The target was a bacterial lipocalin-like domain-containing protein.

Target sequence: MADVLNILASNYRTVGENVSLTTGKYVNVDPDVFEGTWSGKYANQKPFSITISNVNGFRAKAKYQYGTTIKYQEVLIKNNGFRVGDSKFVLTKTGTAQVSTVMSDPATGASTLETAYVHQR

Starting nanobody (VHH), numbered sequentially rather than by an antibody scheme: QLQLQESGPGLVKPSETLSLTCTVSGGSILLLGYAWSWIRQPPGKGLEWIGHIELGGITSYNPSLKNRVTISVDTSKNQFSLKLSSVTAADTAVYYCARIDEDTNEFDSRGQGTLVTVSS

Structure prediction before any mutation:
């Protein structure tokens, strides 16, 4: 009676393993491509930055700064990108990256996605 | 509890565009660290990964389908979609939407699937 669902679940795990092999892997990156302070502005014209340091292999330290908000973390770089705090950084070309940030309005509880470009300094 | 549900026409004519929508409930598509994927299984064959989309619009597609696939997200409706152009009978399959955890590269949620038949 549940055999169809069990077959689909088994096939689903097999596809997931194959997707893992095709969706990108952790590989060493060039520190010069990533290290530095990446600056940009959100739609509200307020500045923010991500400082990437200590790149070793695919590991790095990232500091996100937006107004009084500061987030520090060790990050793992995959597919030319990583997450820090509520932001995702993806390199789009030398010296330029896209940052996508989930912003929450504390008054309403609503979330929105802010996308901005940042430039390496 | 996160739930994903596929919807769209069950019958599509050859050469036309197959279009499906996945509605996400019990959770938000506005989450970093996940990708939103389409998978299919032709009758009597194995599962085939079609592609996925990340928050911010970044997509990855199966190279064998790359020229015919568009995946998009509508955050206001908590949905993501598949368009597969220029279909043939070989595109007849059960189509599934699913969520991938980007850190583990594993699927952690999926829909029940919907059969799409390509036929005159």
């Amino acid at each position: 009676m549940a055999d169809v669902l069990n077959i689909l679940a088994s096939n689903y795990r097999t596809v997931g393993e194959n997707v893992s092999l095709t969706t990108g892997k952790y590989v060493n990156v060039d520190p010069d491509v990533f290290e530095g302070t990446w600056s940009g502005k959100y739609a509200n014209q307020k500045p923010f930055s991500i400082t990437i340091s200590n790149v070793n292999g695919f590991r790095a330290k990232a500091k996100y700064q937006y107004g009084t908000t500061i987030k520090y973390q060790e990050v793992l770089i995959k597919n030319n990108g990583f997450r820090v705090g509520d932001s995702k950084f993806v390199l789009t070309k030398t010296g330029t990256a896209q940052v996508s940030t989930v912003m929450s309005d504390p008054a309403t509880g609503a979330s929105t996605l802010e996308t901005a470009y940042v430039h390496q300094r | 509890q996160l739930q994903l549900q596929e919807s769209g026409p069950g019958l599509v004519k050859p050469s036309e565009t197959l279009s499906l929508t996945c509605t996400v409930s019990g959770g938000s598509i506005l989450l970093l660290g996940y990708a939103w994927s389409w998978i299919r299984q032709p009758p009597g064959k194995g599962l085939e990964w079609i592609g996925h989309i990340e928050l911010g619009g970044i997509t990855s597609y199966n190279p064998s389908l790359k020229n015919r696939v568009t995946i998009s997200v509508d955050t206001s409706k908590n949905q993501f979609s598949l368009k597969l152009s220029s279909v043939t009978a070989a595109d007849t399959a059960v189509y599934y939407c699913a969520r991938i955890d980007e850190d583990t590269n594993e699927f952690d949620s999926r829909g029940q699937g919907t059969l799409v038949t390509v036929s005159s």

All structures and binding outcomes described here were predicted computationally, and none was measured in an experiment.

The first mutant carried N105D in the binder's CDR3 and ranked higher than the starting design. Asn105 had rested against target Ser20 and formed hydrogen bonds with it and Lys78, whereas Asp105 hydrogen-bonded to the backbone of target Gly24. Aspartate is close to asparagine in shape, so the gain may have come from placing a negative charge near the lysine. This mutant became the parent sequence, the design on which further changes were made.

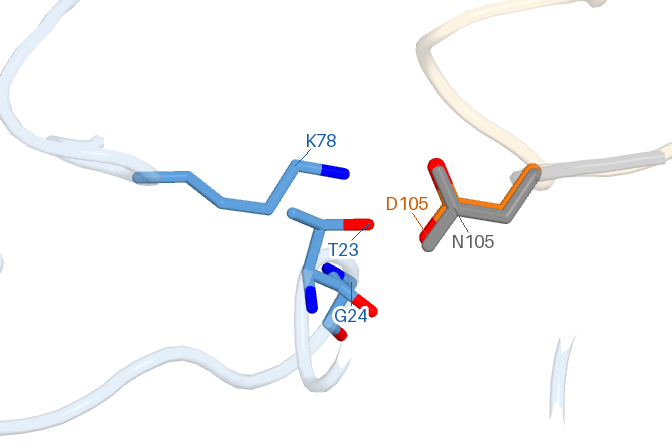
N105D near target Thr23, Gly24 and Lys78, with the old binder laid onto the new pose; in the close-ups, old side chains are gray, new ones orange and target residues blue. Throughout, dashed lines are the polar contacts of just the one model drawn; the text follows the consensus of the predictions, so the two can differ.

Combining L32N in CDR1, L55A in CDR2, and E106T and S109L in CDR3 made the modelled interaction much weaker. In the parent sequence, Leu32 lay against target Asp86, Ser87, Lys88 and Val102, Leu55 met target Leu113, Glu106 formed a salt bridge with target Arg13, and Ser109 grazed target Leu5. The mutant could not be placed reliably on the target. Losing nonpolar packing together with a charge pair was a plausible cause, and the changes were dropped.

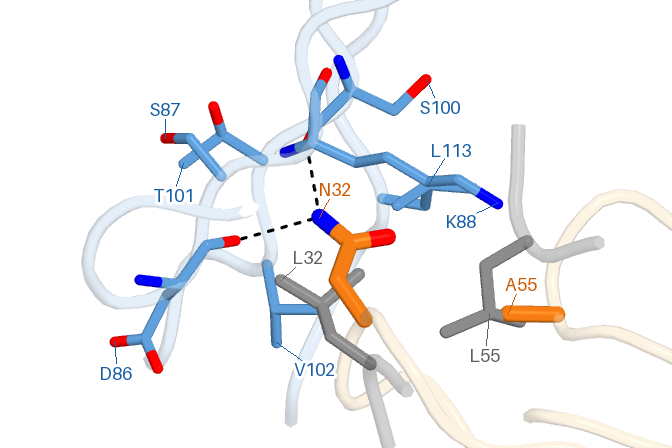
L32N and L55A, with target Asp86, Lys88, Val102 and Leu113.

With L30I and L31I, both in CDR1, the binder was predicted to bind better. Leu30 had contacted target Ser111, Thr112 and Leu113, and Ile30 kept these partners while also reaching Val102. Position 31 made no persistent contact with either side chain. Elsewhere, binder His52 and Phe107 lost their packing against target Tyr12 and Ala9, respectively. The β-branched isoleucine at position 30 may have fitted the target's strands more closely, although an indirect effect of Ile31 could not be excluded. Both changes entered the parent sequence.

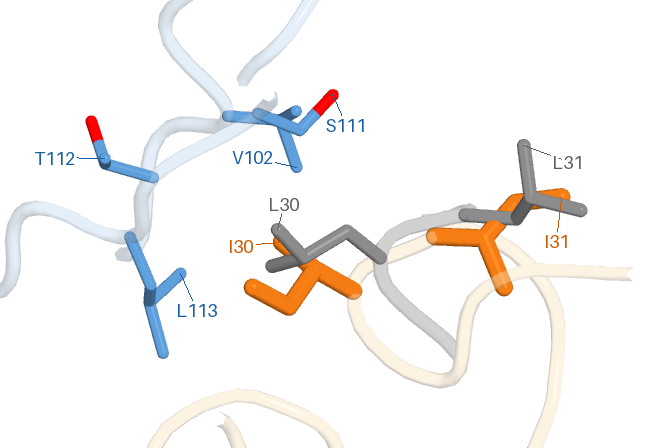
L30I and L31I, with target Val102, Ser111, Thr112 and Leu113.

The next mutant joined L32W with E54H and I58M in CDR2 and E106Y in CDR3, and it ranked far lower. Trp32 spread across target Arg83, Ser87, Lys88, Ser100 and Leu113 and made hydrogen bonds to the target backbone. However, the salt bridges from Glu54 to target Lys88 and from Glu106 to target Arg13 disappeared, as did the packing of Ile58 against target Val90 and Gln98. The binder also shifted, bringing framework Ile39 and Leu47 onto the target's N-terminal helix, while Glu102 and Asp105 lost their salt bridges to target Lys88 and Lys78, respectively. The new packing apparently could not compensate for the lost charge pairs, and the mutant was set aside.

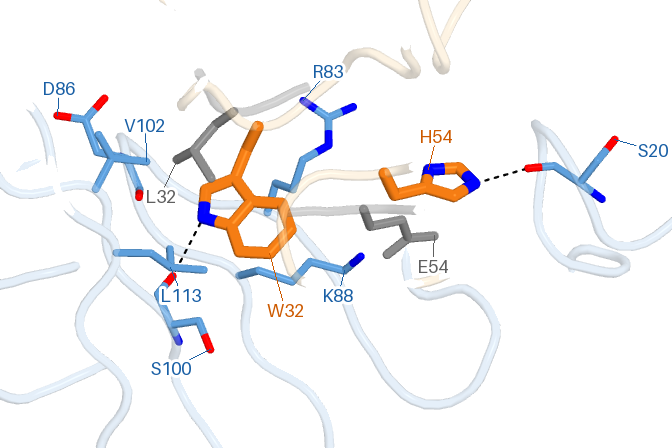
L32W and E54H, with target Arg83, Asp86, Lys88, Ser100 and Leu113.

G56Y, alone in CDR2, was predicted to be severely damaging. Gly56 had sat at the edge of contact with target Gln98, Ser100, Leu113 and Thr115. Tyr56 pressed against target Lys88 and Ser100, but binder Ile58 left target Gln98, and the same salt bridges from Glu102 and Asp105 were lost again. A bulky ring so close to the target's strands probably displaced the surrounding contacts, and glycine was retained.

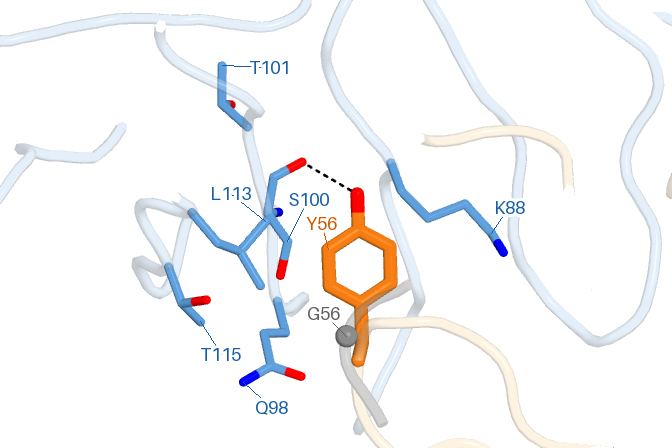
G56Y, with target Lys88, Gln98, Ser100, Leu113 and Thr115.

Pairing L32Q with F107H in CDR3 was predicted to be tolerated, leaving the ranking about the same. Gln32 preserved the leucine's contact with target Val102 and hydrogen-bonded to the backbones of Asp86 and Ser100. His107 lay against target Leu5 and Leu8, where Phe107 had met Leu8 and Tyr12. Position 32 thus seemed able to accept a polar side chain that found hydrogen-bond partners, though the two changes might also have offset each other. The parent sequence stayed as it was.

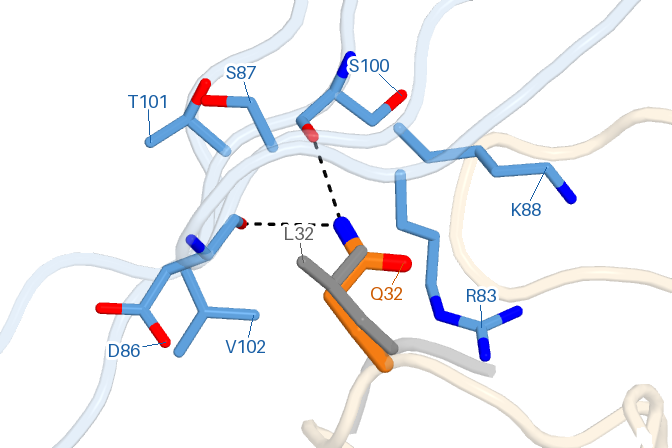
L32Q, with target Asp86, Ser87, Ser100 and Val102.

Predicted affinity decreased sharply when I30W and L32G in CDR1 were combined with D103Q and D105E in CDR3. The mutant had no dependable binding pose and was discarded. Its changes altered both CDR1 residues that covered target Val102, removed the charge that paired Asp103 with target Arg83, and lengthened the acid facing target Lys78. Any of these could have contributed.

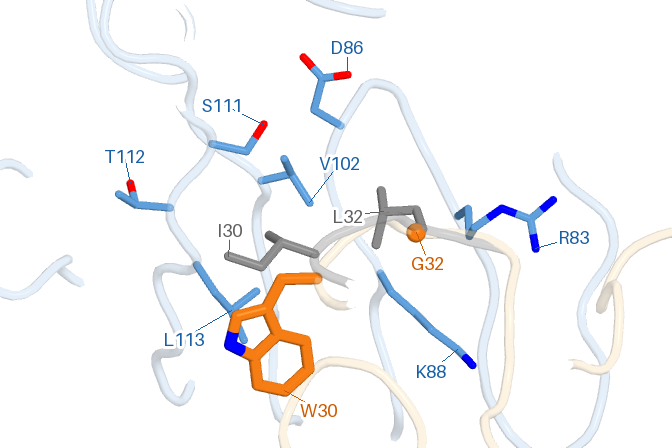
I30W and L32G laid onto the earlier design's pose, with target Asp86, Val102, Ser111 and Leu113.

The single change D103S also ranked far below the parent sequence. The salt bridge from Asp103 to target Arg83 was lost, and Ser103 found no lasting partner. Binder Phe107 gained a contact with target Ala9, which evidently did not make up the difference. The result suggested that a short, neutral hydroxyl was a poor substitute for a carboxylate beside this arginine.

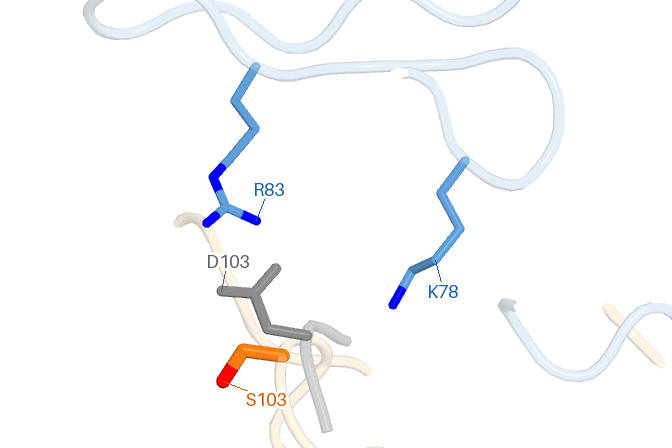
D103S, with target Lys78 and Arg83.

Shortening a CDR1 side chain through I30A greatly weakened the modelled interaction. Ile30 had spanned target Val102, Ser111, Thr112 and Leu113, and with alanine the binder's position became uncertain. A methyl group presumably could not cover this partly hydrophobic patch. Because the change was made alone, it pointed to position 30 as an anchor, and isoleucine stayed.

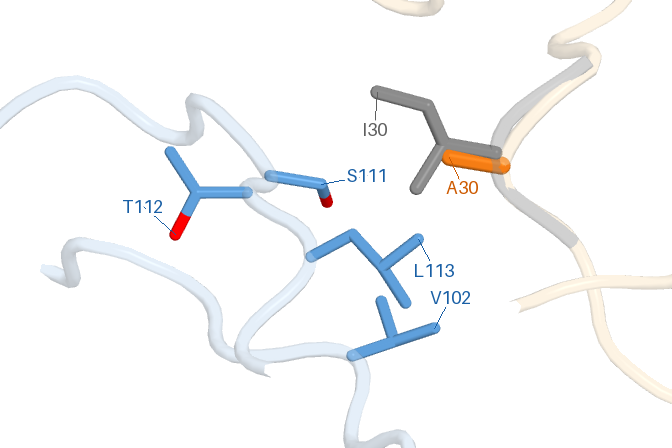
I30A, with target Val102, Ser111, Thr112 and Leu113.

A mutant carrying only D103Q was predicted to bind much worse. Gln103 merely brushed target Lys78, and target Arg83 lost its salt bridges to both position 103 and the neighbouring Glu102. Binder Ile58 and Phe107 also came away from target Gln98 and Tyr12, respectively, although Asp105 gained packing against target Thr22. Since both a short and a longer neutral polar residue fared badly, negative charge was the likely requirement, and Asp103 was kept.

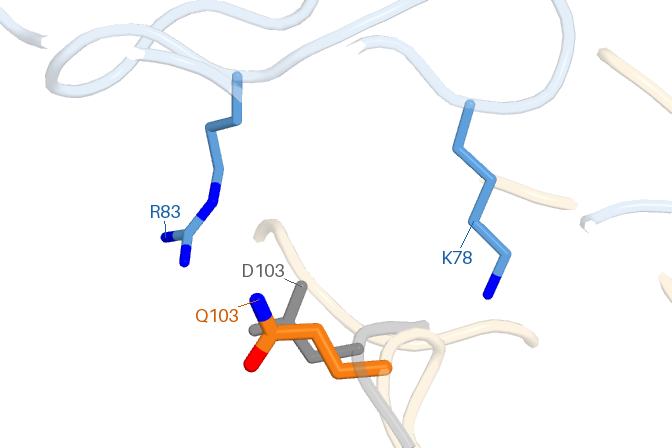
D103Q, with target Lys78 and Arg83.

Two aromatic changes in CDR3, T104W and D105Y, decreased predicted affinity. Neither Thr104 nor Trp104 engaged the target consistently. Tyr105 exchanged the salt bridge with target Lys78 for packing against Tyr12, Thr23 and Lys78 and a hydrogen bond to the Thr22 backbone. Binder Trp49, His52 and Phe107 also gained contacts. The added packing may have partly compensated for the missing charge, but neither change was carried forward.

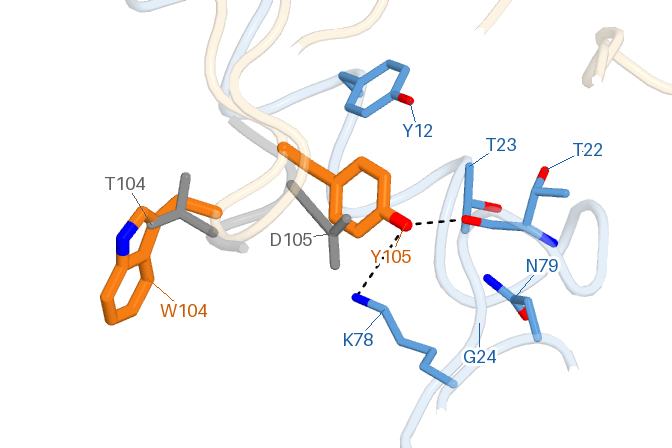
D105Y and T104W, with target Tyr12, Thr22, Thr23 and Lys78.

The combination of H52N, E54Q and S60N in CDR2 with S109F in CDR3 was predicted to be advantageous. His52 had only skimmed target Leu21, whereas the smaller Asn52 hydrogen-bonded to its backbone and lay against Thr22. Gln54 replaced the salt bridge to target Lys88 with a hydrogen bond. Asn60 made only glancing contacts, and Phe109 made no steady ones. Elsewhere, binder Leu32 gained target Lys88, framework Ile39 and Leu47 gained target Leu5 and Val4, and Phe107 left target Leu8 and Tyr12. An amide suits exposed loop backbone, which made Asn52 a plausible contributor, but no mutant isolated it. All four changes entered the parent sequence.

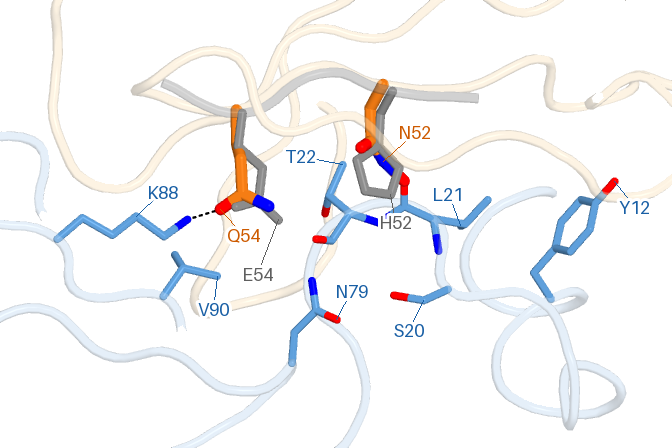
H52N and E54Q, with target Leu21, Thr22 and Lys88.

Against this new parent sequence, I30L with the CDR3 changes D101G, T104I and D108Y ranked far lower and was not retained. No reliable pose emerged, and the earlier contacts did little to explain why. Leucine had been accommodated at position 30 before, Asp101 and Thr104 only grazed target Thr23 and Arg13, and Asp108 had no stable partner. Removing two acids and introducing a glycine may have affected binding indirectly, through the charge or shape of CDR3.

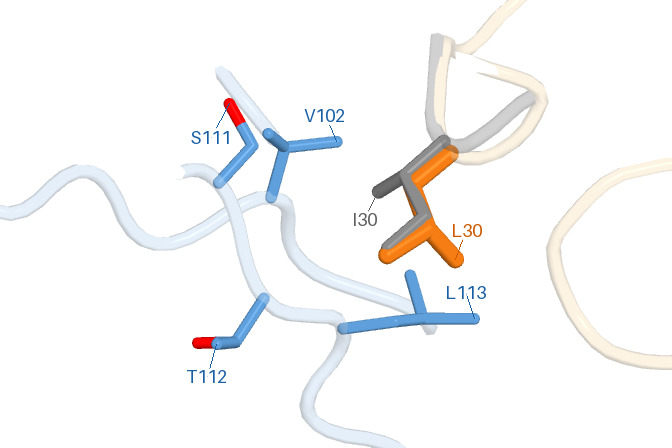
I30L laid onto the earlier design's pose, with target Val102, Ser111, Thr112 and Leu113.

L32G and L55V, made together with A98Y and I100F in CDR3, left the modelled interaction far weaker. Leu32 had been seated among target Arg83, Asp86, Ser87, Lys88 and Val102, and Leu55 against target Ser100 and Leu113. Ile100 had rested on target Thr22, with Ala98 just reaching target Leu5. The mutant could not be positioned with confidence and was dropped. Trimming the leucines may have left gaps, and the new rings may have caused crowding, but these effects could not be separated.

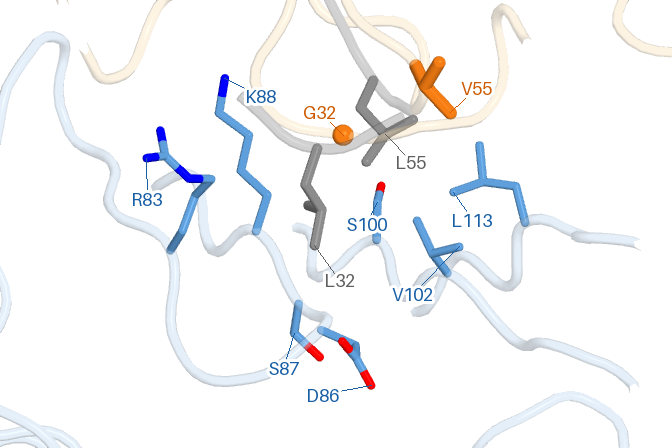
L32G and L55V laid onto the earlier design's pose, with target Arg83, Lys88, Ser100, Val102 and Leu113.

The charge reversal D105R was predicted to be highly damaging. In the parent sequence, Asp105 formed a salt bridge with target Lys78, hydrogen-bonded to Thr23, and met Arg13 through packing and a backbone hydrogen bond. The mutant gave no trustworthy pose, but a long, positive side chain would probably be repelled by both basic residues. This agreed with the milder loss seen in the mutant carrying neutral Tyr105, and aspartate remained.

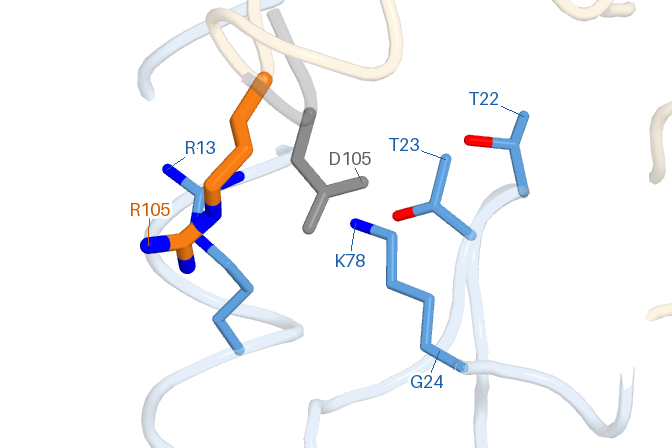
D105R laid onto the earlier design's pose, with target Arg13, Thr23 and Lys78.

When L32F was paired with N60H, predicted affinity fell steeply, and the mutant was rejected. Its binding pose was unresolved. Leu32 had been closely surrounded, while Asn60 had only lightly touched target Ser20, Thr22 and Asn79. A poor fit of the rigid ring at position 32 was therefore the likelier cause, although His60 could have contributed.

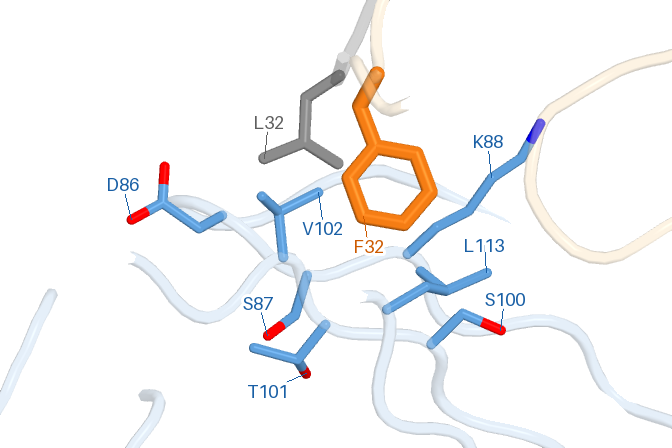
L32F, with target Asp86, Ser87, Lys88 and Val102.

On its own, L55H in CDR2 ranked far lower than the parent sequence. Leu55 had lain against target Ser100 and Leu113, and the histidine mutant could not be reliably placed. A flat, polar imidazole was presumably a poor replacement in a leucine-to-leucine contact, and Leu55 was retained.

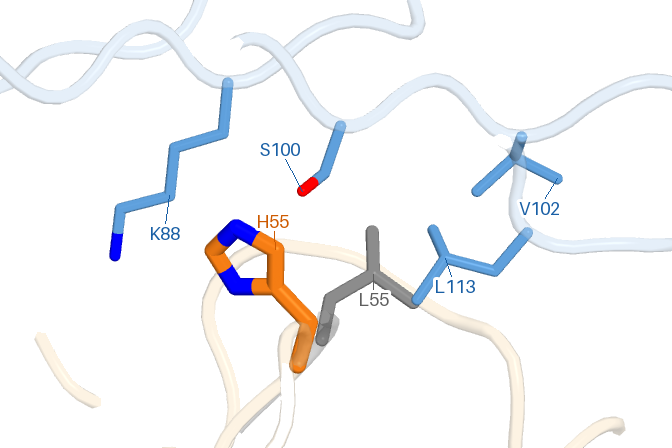
L55H, with target Lys88, Ser100, Val102 and Leu113.

The best design overall carried L30I, L31I, H52N, E54Q, S60N, N105D and S109F. It was predicted to bind far better than the starting design, and its interface was modelled with moderate confidence.

Final sequence: QLQLQESGPGLVKPSETLSLTCTVSGGSIIILGYAWSWIRQPPGKGLEWIGNIQLGGITNYNPSLKNRVTISVDTSKNQFSLKLSSVTAADTAVYYCARIDEDTDEFDFRGQGTLVTVSS

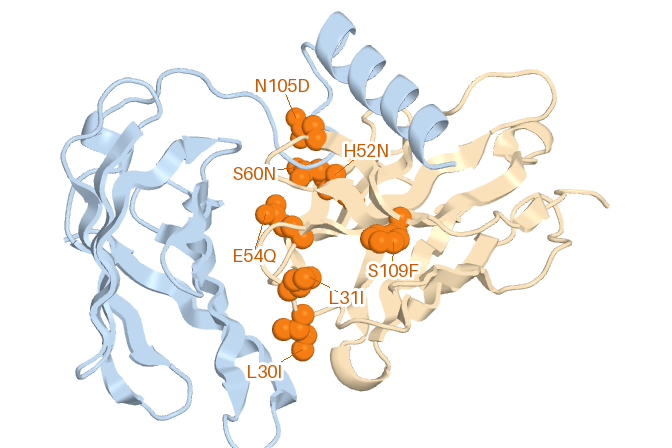
The whole final complex, with the target in pale blue, the binder in pale orange and side chains that differ from the start as orange spheres.

Taken together, the predictions favored a binder that set medium-sized aliphatic side chains against the target's strands and an acidic CDR3 against its basic residues. Binder Ile30, Leu32 and Leu55 covered the patch around target Val102 and Leu113, with single changes supporting the importance of positions 30 and 55. Binder Asp103 paired with target Arg83 and Asp105 with target Lys78, and both were likewise supported by single changes. Binder Glu102, which bridged target Arg83 and Lys88, was never varied, nor were the framework residues Ile39, Leu47 and Trp49 that lay against the target's N-terminal helix and following loop. In CDR2, the favored arrangement kept Gly56 and, as part of a group of changes, placed amides at positions 52 and 54 to hydrogen-bond with target Leu21 and Lys88.

The predictions disfavored alanine at binder position 30, histidine at 55, a bulky ring at 56, neutral residues at 103 and a positive charge at 105. Position 32 appeared to accept leucine or glutamine, whereas glycine, asparagine and aromatic residues occurred there only in combinations that ranked far lower. Larger side chains that gained packing at the expense of the CDR3 salt bridges were consistently predicted to bind worse.